The target is a DUF6233 domain-containing protein from Streptomyces: MNESSPLPDDVERLKVIATYLRLELERVDRRIAQAEKREHEQAAALQAAARAVPPPAWTVQVTVGADPRPVAIHHGQCTIGQPRTRPITRRAAIEALTAGVEACALCRPERELQID

The starting design was a helical minibinder of 83 residues: NEIEDYKKSFFQLYLLVKKAESPFLEKTYLIFKKIFEKIEKKHLEKIKKEKDPEKKEKIFEKMLNLFDKLILSFAKIYARVQQ

Here is the predicted structure of the unmutated complex.
């Protein structure tokens, strides 16, 4: 936000302001580094937990509510189905698709499942 | 934070659209993003005015289910264009 800053015109006051801003920037940079460290540690912990449990090959996306209903079948690696997906077996995925549950158009799980 | 998850999904769709380099998909993405923002705004305003906690939860659930439909609908359009 520099488009109408009321900065003074004299060199000494400008130097004081510059020093202050530099110190504030250093403080912000330290806060950023601390936040990045926490995010990295959290991501590492989540990744370690994920490696302990293999990812599902297939998932079902369900509606929100007390009686969840299937909305779509996804490949386990599909990124757009992450909200409210549940792991399912290959057999259950085939049964759901056969019963008319939609296949995700992006990950196209039916291409790998179409053996039956 | 369920709304944040849906915003991440829309960002993933944006990345796919940029990779496709299709003016049609870019226009379509912008339309769908505006619809997403309208759905969010409308439902959050309804939640703010609603006093019954159970009814607030139902409005929130309906909003999220609409987000699901919106994302899956865009995915179908994307796949048809990109084959």
């Amino acid at each position: 936000m520099n488009e109408s800053s009321p900065l003074p015109d004299d060199v000494e006051r400008l130097k004081v302001i510059a020093t202050y801003l530099r110190l504030e920037l250093e403080r912000v940079d330290r806060r950023i580094a601390q936040a990045e460290k926490r995010e990295h540690e959290q991501a590492a912990a989540l990744q370690a937990a994920a490696r302990a449990v293999p990812p599902p090959a297939w998932t079902v996306q369900v509606t929100v509510g007390a009686d969840p209903r299937p909305v779509a079948i996804h490949h386990g690696q599909c990124t757009i189905g992450q909200p409210r997906t549940r792991p399912i077996t290959r057999r259950a995925a085939i049964e759901a698709l056969t019963a008319g549950v939609e296949a995700c158009a992006l990950c196209r799980p039916e291409r790998e499942l179409q053996i039956d | 934070n369920e709304i944040e998850d849906y915003k991440k999904s829309f960002f993933q769709l944006y990345l796919l659209v940029k990779k496709a380099e299709s003016p049609f998909l870019e226009k379509t993405y912008l339309i769908f993003k505006k619809i997403f923002e309208k759905i969010e705004k409308k439902h959050l305003e309804k939640i703010k005015k609603e006093k019954d906690p159970e009814k607030k939860e139902k409005i929130f659930e309906k909003m999220l289910n609409l987000f699901d439909k919106l994302i899956l609908s865009f995915a179908k359009i994307y796949a048809r264009v990109q084959q």

The site consisted mostly of target loops, with Q61 and A72 contributed by strands. Binder helix 1 lay against target I80, P83 and R84 and reached over to L106. Helix 3 ran from target V64, past Q61, R84 and A72, to the loop bearing E102, A105 and L106. All structures and outcomes here came from computation, not from experiment.

Each trial altered the parent sequence, meaning the best binder up to that point.

## Trial 1: Positions 9 and 75

When S9->Q + A75->I was introduced into the binder, predicted binding improved. Binder S9 had only grazed target I80 and P83, whereas the longer glutamine hydrogen-bonded to the backbone of target G81. Alanine 75 had rested on target L106 alone, and isoleucine spanned I80, A105 and L106, although binder L13 eased off I80. Longer polar reach and fuller cover of a hydrophobic patch could each have helped. Both substitutions were carried forward.

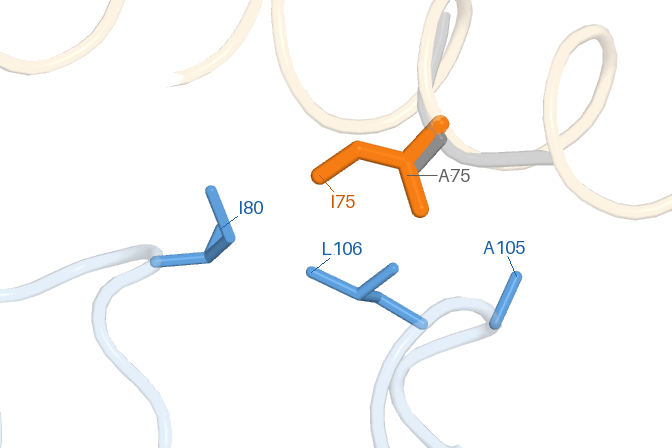
A75->I beside target I80, A105 and L106, with the old side chain gray, the new one orange and target residues blue. Here and below, any dashes link polar atoms that lie close in one sampled model; the description keeps to bonds found in a majority of the models.

## Trial 2: Positions 16, 68, 71 and 72

With L16->M + D68->A + I71->K + L72->Y, computed binding came out far weaker than for the parent sequence, and the variant could not be placed reliably. Alanine could not reproduce the bonds from binder D68 to target Q61 and R84. Lysine may have put a charge against target I80, and tyrosine may have crowded target A72.

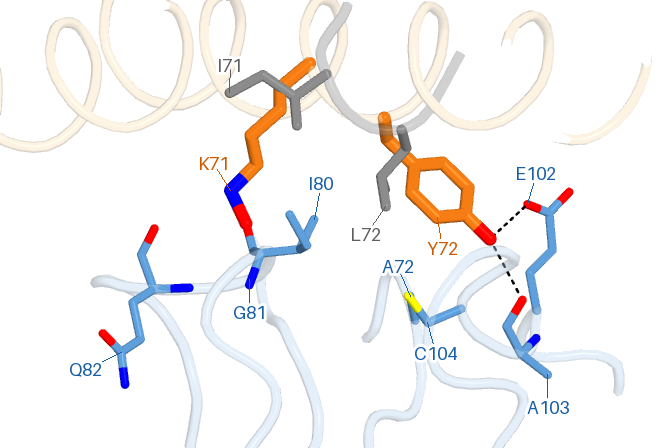
L72->Y + I71->K, with target A72, I80, Q82 and E102.

## Trial 3: Positions 6, 13, 72 and 76

Predicted affinity for Y6->F + L13->F + L72->F + K76->Q was severely compromised. No dependable complex emerged, so only the old contacts offered clues. The binder gave up the Y6 hydroxyl, the likely partner of target R84, and the K76 charge that had paired with target E102, while rings replaced leucines near target I80 and A72.

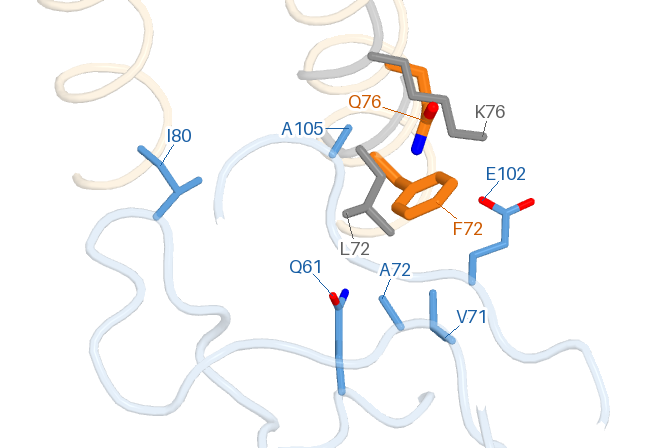
L72->F + K76->Q near target A72, I80, E102 and A105.

## Trial 4: Positions 5, 16, 61 and 79

Introducing D5->G + L16->G + E61->Q + A79->R weakened predicted binding sharply and left the binding mode uncertain. The glycines removed side chains that had lain on target P83 and L106, and glycine also tends to destabilize helices. Arginine may have been too large where binder A79 had met target A105.

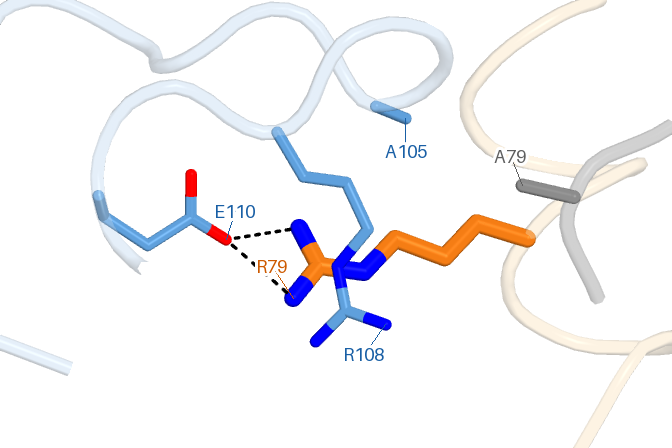
A79->R with target A105, R108 and E110.

## Trial 5: Positions 6, 13, 65 and 79

With Y6->Q + L13->R + N65->M + A79->S, modelled binding was far weaker than for the parent sequence, with no trustworthy arrangement of the chains. Methionine could not replace the hydrogen bond from binder N65 to the backbone of target V64. Arginine and serine also brought polarity toward target I80 and A105, plausibly a poor match for those nonpolar side chains.

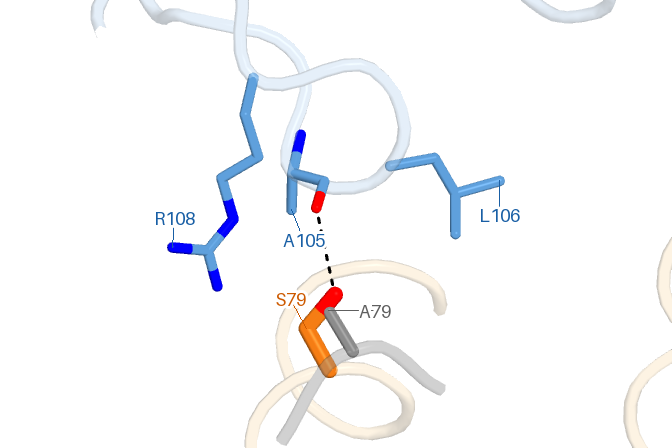
A79->S beside target A105, L106 and R108.

## Trial 6: Positions 64, 65, 71 and 79

Computed affinity for L64->M + N65->S + I71->A + A79->T was compromised. Methionine still lay against target V64, and threonine touched target L106 as well as A105. The short serine, however, lost the hold that N65 had on target V64, and alanine lost the light contact of I71 with target I80. Binder I75 also left I80, and D5 left target P83. New contacts from binder Q9 and Q12 to the target's I80–Q82 stretch apparently did not compensate.

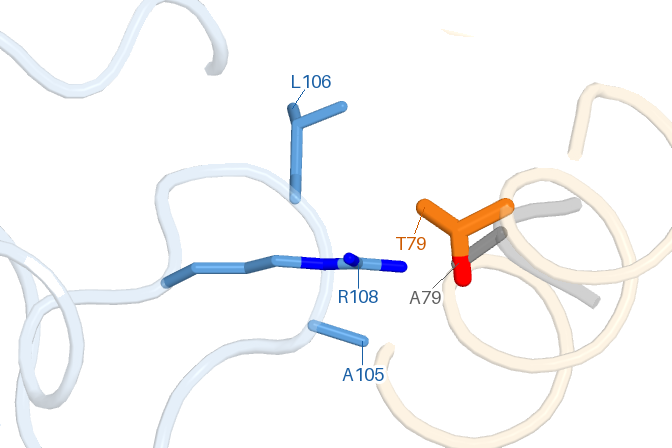
A79->T beside target A105, L106 and R108.

## Trial 7: Positions 9, 65, 78 and 79

When Q9->F + N65->Q + Y78->S + A79->I went into the binder, predicted binding fell steeply, and the model settled on no convincing complex. Phenylalanine had no side-chain donor to replace the bond from Q9 to the target G81 backbone. Serine removed the ring that had covered target L106. Either loss could have mattered, as could the added bulk at binder positions 65 and 79.

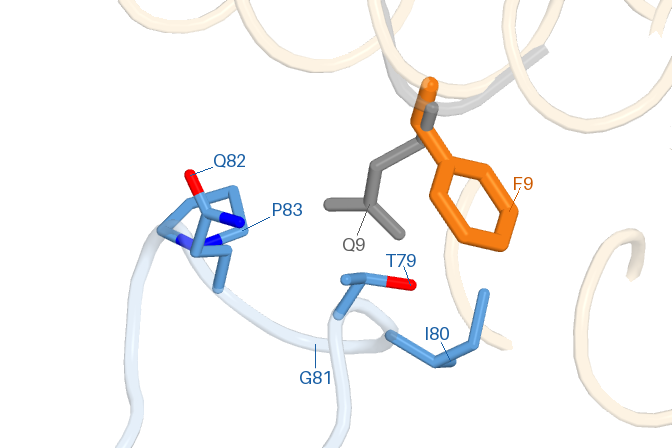
Q9->F overlaid on the parent's pose, with the target loop from T79 to P83.

## Trial 8: Positions 1, 9, 15 and 68

With N1->S + Q9->N + L15->P + D68->S, binding was predicted to be far weaker, and the binder's placement was unresolved. Binder N1 and L15 had made no lasting target contact, but a proline within helix 1 could have distorted it. The other substitutions shortened the side chain reaching target G81 and removed the charge facing target R84. Their separate effects could not be read.

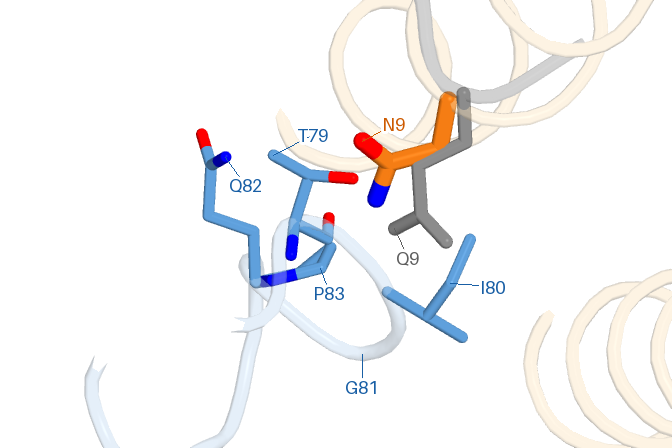
Q9->N superposed on the parent's pose beside target T79 through P83.

## Trial 9: Positions 56 and 57

Predicted affinity for K56->R + E57->K was essentially unaltered. Neither helix 3 position engaged the target steadily before or after, which probably explains why even a charge reversal was tolerated. The parent sequence was kept.

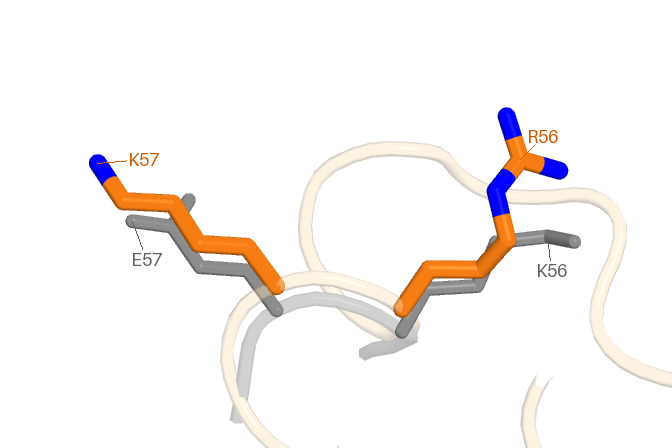
K56->R + E57->K, with no target residue near enough to draw.

## Trial 10: Positions 5, 65, 72 and 76

Putting D5->L + N65->Q + L72->H + K76->I into the binder weakened modelled binding. Leucine kept the contact with target P83, and glutamine stayed against target V64 but lost the backbone hydrogen bond. Histidine 72 bonded to target E102 in place of leucine's contact with target A72, while isoleucine 76 gave up the salt bridge to E102. These losses seem to have outweighed the histidine bond and the extra contacts of binder Q9 and Q12 along target I80–Q82.

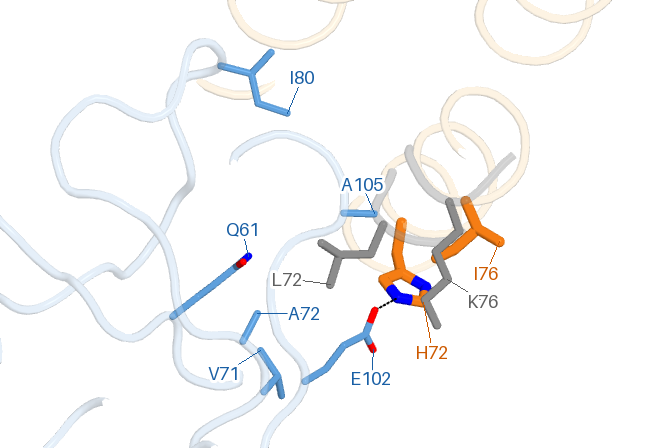
L72->H + K76->I with target A72, I80, E102 and A105.

## Trial 11: Positions 5, 72, 75 and 76

With D5->V + L72->S + I75->V + K76->M, computed binding came out much weaker than for the parent sequence. There was no reliable structure to inspect. Smaller side chains at 72 and 75 presumably covered less of the nonpolar surface around target A72, I80 and L106, and methionine had no charge to offer target E102.

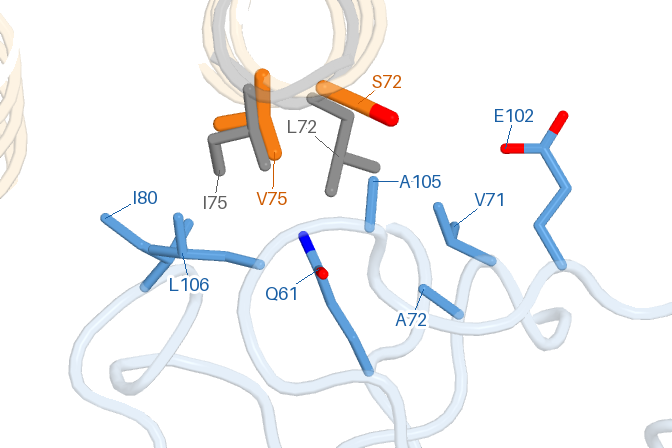
I75->V + L72->S among target A72, I80, A105 and L106.

## Trial 12: Positions 61, 72, 76 and 78

Modelled affinity for E61->R + L72->G + K76->R + Y78->E was badly compromised, and the docking was uncertain. Glycine removed the leucine that had met target A72, and glutamate put a charge where tyrosine had lain on target L106. These looked more disruptive than exchanging lysine for arginine, although the charge reversal beside target V64 may also have contributed.

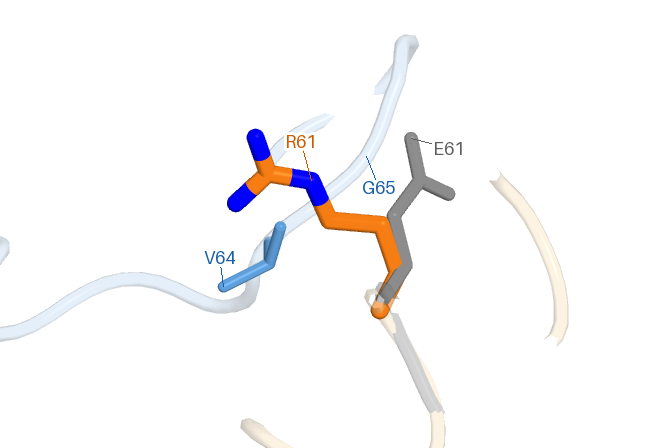
E61->R overlaid on the parent's pose, next to target V64 and G65.

## Trial 13: Positions 36 and 38

When F36->K + K38->E was introduced, predicted binding stayed about the same. Both positions were in helix 2 and remained clear of the target. Binder Q9 picked up a hydrogen bond to the backbone of target T79 without evident benefit, and the substitutions were not retained.

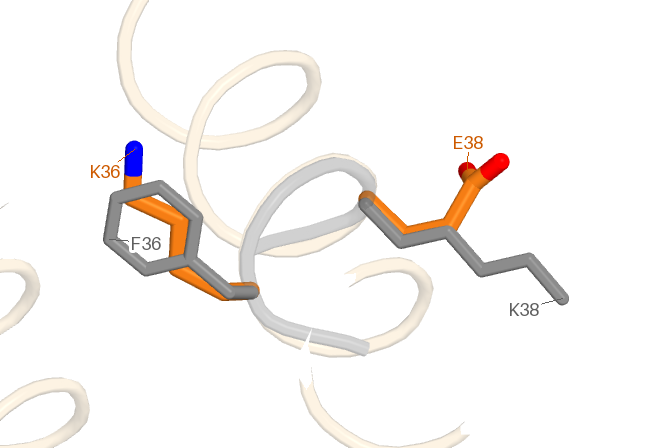
F36->K + K38->E, with no target residue within drawing range.

## Trial 14: Positions 5, 11, 37 and 68

With D5->Y + F11->E + E37->L + D68->S, predicted binding came out far stronger than for the parent sequence. Aspartate 5 had touched only target P83, whereas tyrosine lay across Q82 and P83, and aromatic rings generally stack well on proline. Serine 68 kept the hydrogen bond to target Q61 while giving up the salt bridge to target R84. Positions 11 and 37 stayed outside the interface.

Other helix 1 contacts shifted too. Binder Y6 lost its bond to target R84, E2 settled on target P83, and Q9 gained contacts with target I80 and the T79 backbone. A closer fit along this loop may explain the gain, though no single substitution could be credited. All four entered the parent sequence.

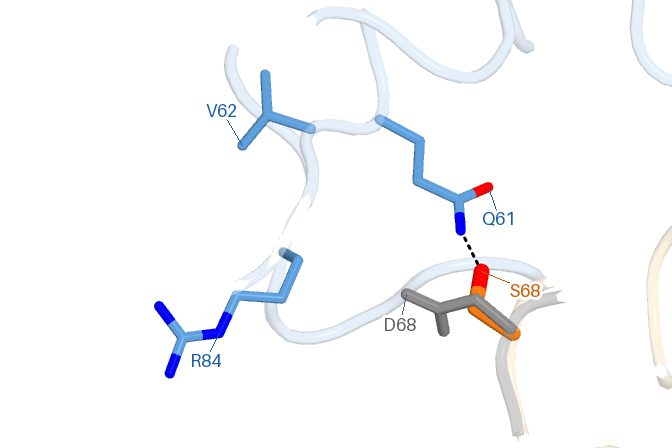
D68->S with target Q61, V62 and R84.

## Trial 15: Positions 6 and 64

Predicted affinity for Y6->L + L64->V was severely compromised. Binder Y6 had brushed target V64, Q82, P83 and R84, and leucine reached only Q82. The new valine still touched target V64. The clearer losses lay elsewhere, as binder Q9 let go of the target G81 and Q82 backbone and binder Q12 let go of target T79. One or both of the larger side chains may have been holding helix 1 in register.

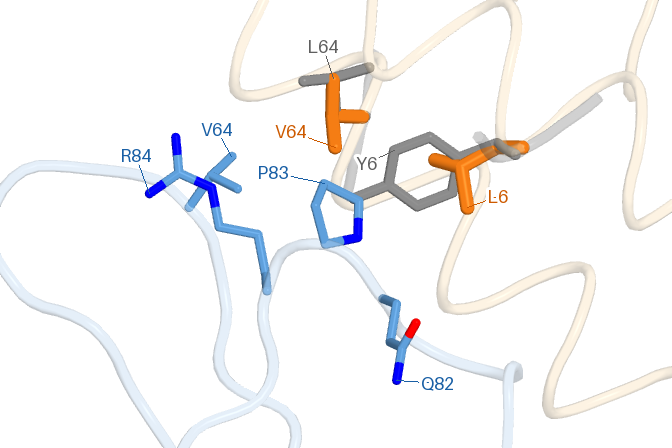
Binder Y6->L + L64->V with target V64, Q82, P83 and R84.

## Trial 16: Positions 5, 9, 68 and 75

Introducing Y5->D + Q9->S + S68->D + I75->A greatly weakened computed binding. These starting residues restored the bonds from binder D68 and Y6 to target R84, and serine 9 bonded to the backbone of target I80 and G81. But position 5 lost target Q82, position 9 lost T79 and Q82, and position 75 lost I80 and A105. Binder E2 and Q12 also disengaged. Since binder E11 and L37 remained, that pair was evidently not enough to sustain the earlier gains.

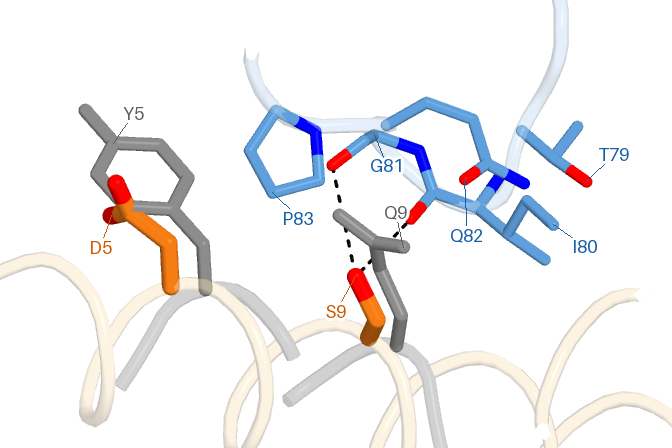
Q9->S + Y5->D along the target loop from T79 to P83.

## Trial 17: Positions 2, 9, 12 and 72

With E2->Y + Q9->S + Q12->E + L72->Q, modelled binding was far weaker, and no credible complex was found. Tyrosine could not keep the salt bridge from E2 to target R84, serine shortened the reach to the target loop, and glutamate altered the partner of target T79. Glutamine 72 also brought a polar group toward target V71, A72 and I80. Any of these could have contributed.

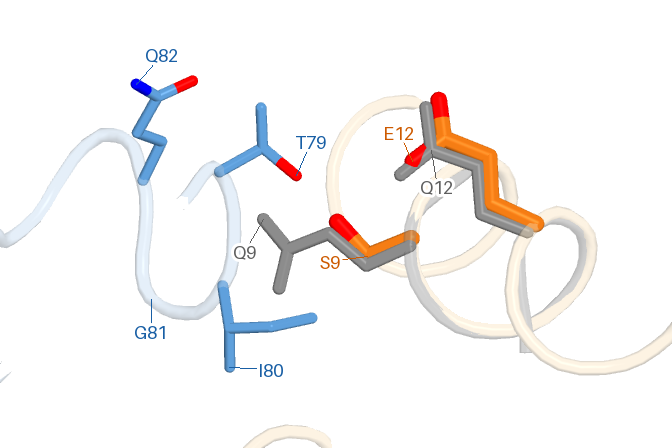
Q9->S + Q12->E laid over the parent's pose, with target T79 through Q82.

## Trial 18: Positions 72 and 78

Computed affinity for L72->V + Y78->W was heavily compromised, leaving the bound geometry in doubt. Binder L72 had only skimmed target Q61, V71, A72, H74 and I80, and Y78 had just reached target L106, so the contacts did not explain so large a drop. Valine's poorer fit in helices or tryptophan's bulk might have been responsible.

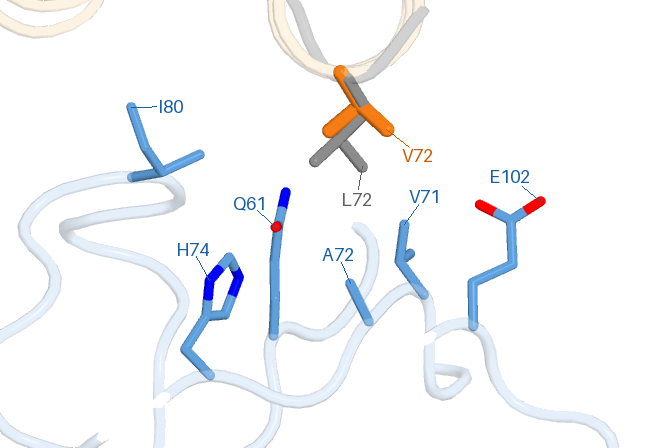
L72->V superposed on the parent's pose, amid target Q61, V71, A72, H74 and I80.

## The resulting design

The best design came from trial 14 and was predicted to bind far better than the start. It carried D5->Y + S9->Q + F11->E + E37->L + D68->S + A75->I.

Its sequence was: NEIEYYKKQFEQLYLLVKKAESPFLEKTYLIFKKIFLKIEKKHLEKIKKEKDPEKKEKIFEKMLNLFSKLILSFIKIYARVQQ

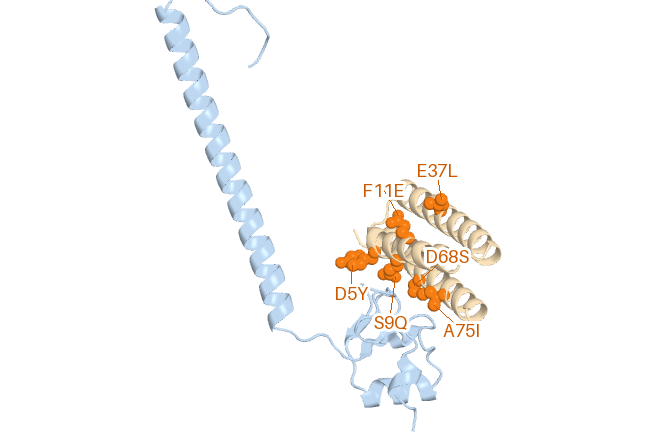
The whole final complex, with the target pale blue, the binder pale orange and side chains that differ from the start as orange spheres.

## What this target wants from a binder

The predictions favored a helix 1 that followed the target's T79–R84 loop closely. That meant an aromatic ring at binder position 5 over target Q82 and P83, a glutamine at 9 bonding to the loop backbone, and another at 12 for target T79. An acidic residue at 2 paired with target R84, and a leucine at 16 met target L106.

On helix 3, they favored a substantial hydrophobic side chain at 75, bridging target I80, A105 and L106, flanked by binder I71 and a small A79. Binder E61, L64 and N65 gathered around target V64, with asparagine making a backbone bond that neither serine nor glutamine reproduced. Binder K76 supplied a positive charge for target E102, while a serine at 68 sufficed for target Q61.

The predictions argued against putting proline or glycine in the contacting helices, placing charges against the hydrophobic patch, or shrinking the side chains that covered it. Light contact did not mean freedom to substitute, since every variant that replaced binder Y6, L72 or Y78 fared worse. Those substitutions always came with others, so their individual costs remained inferences, but the favored course was to keep both tyrosines and the leucine.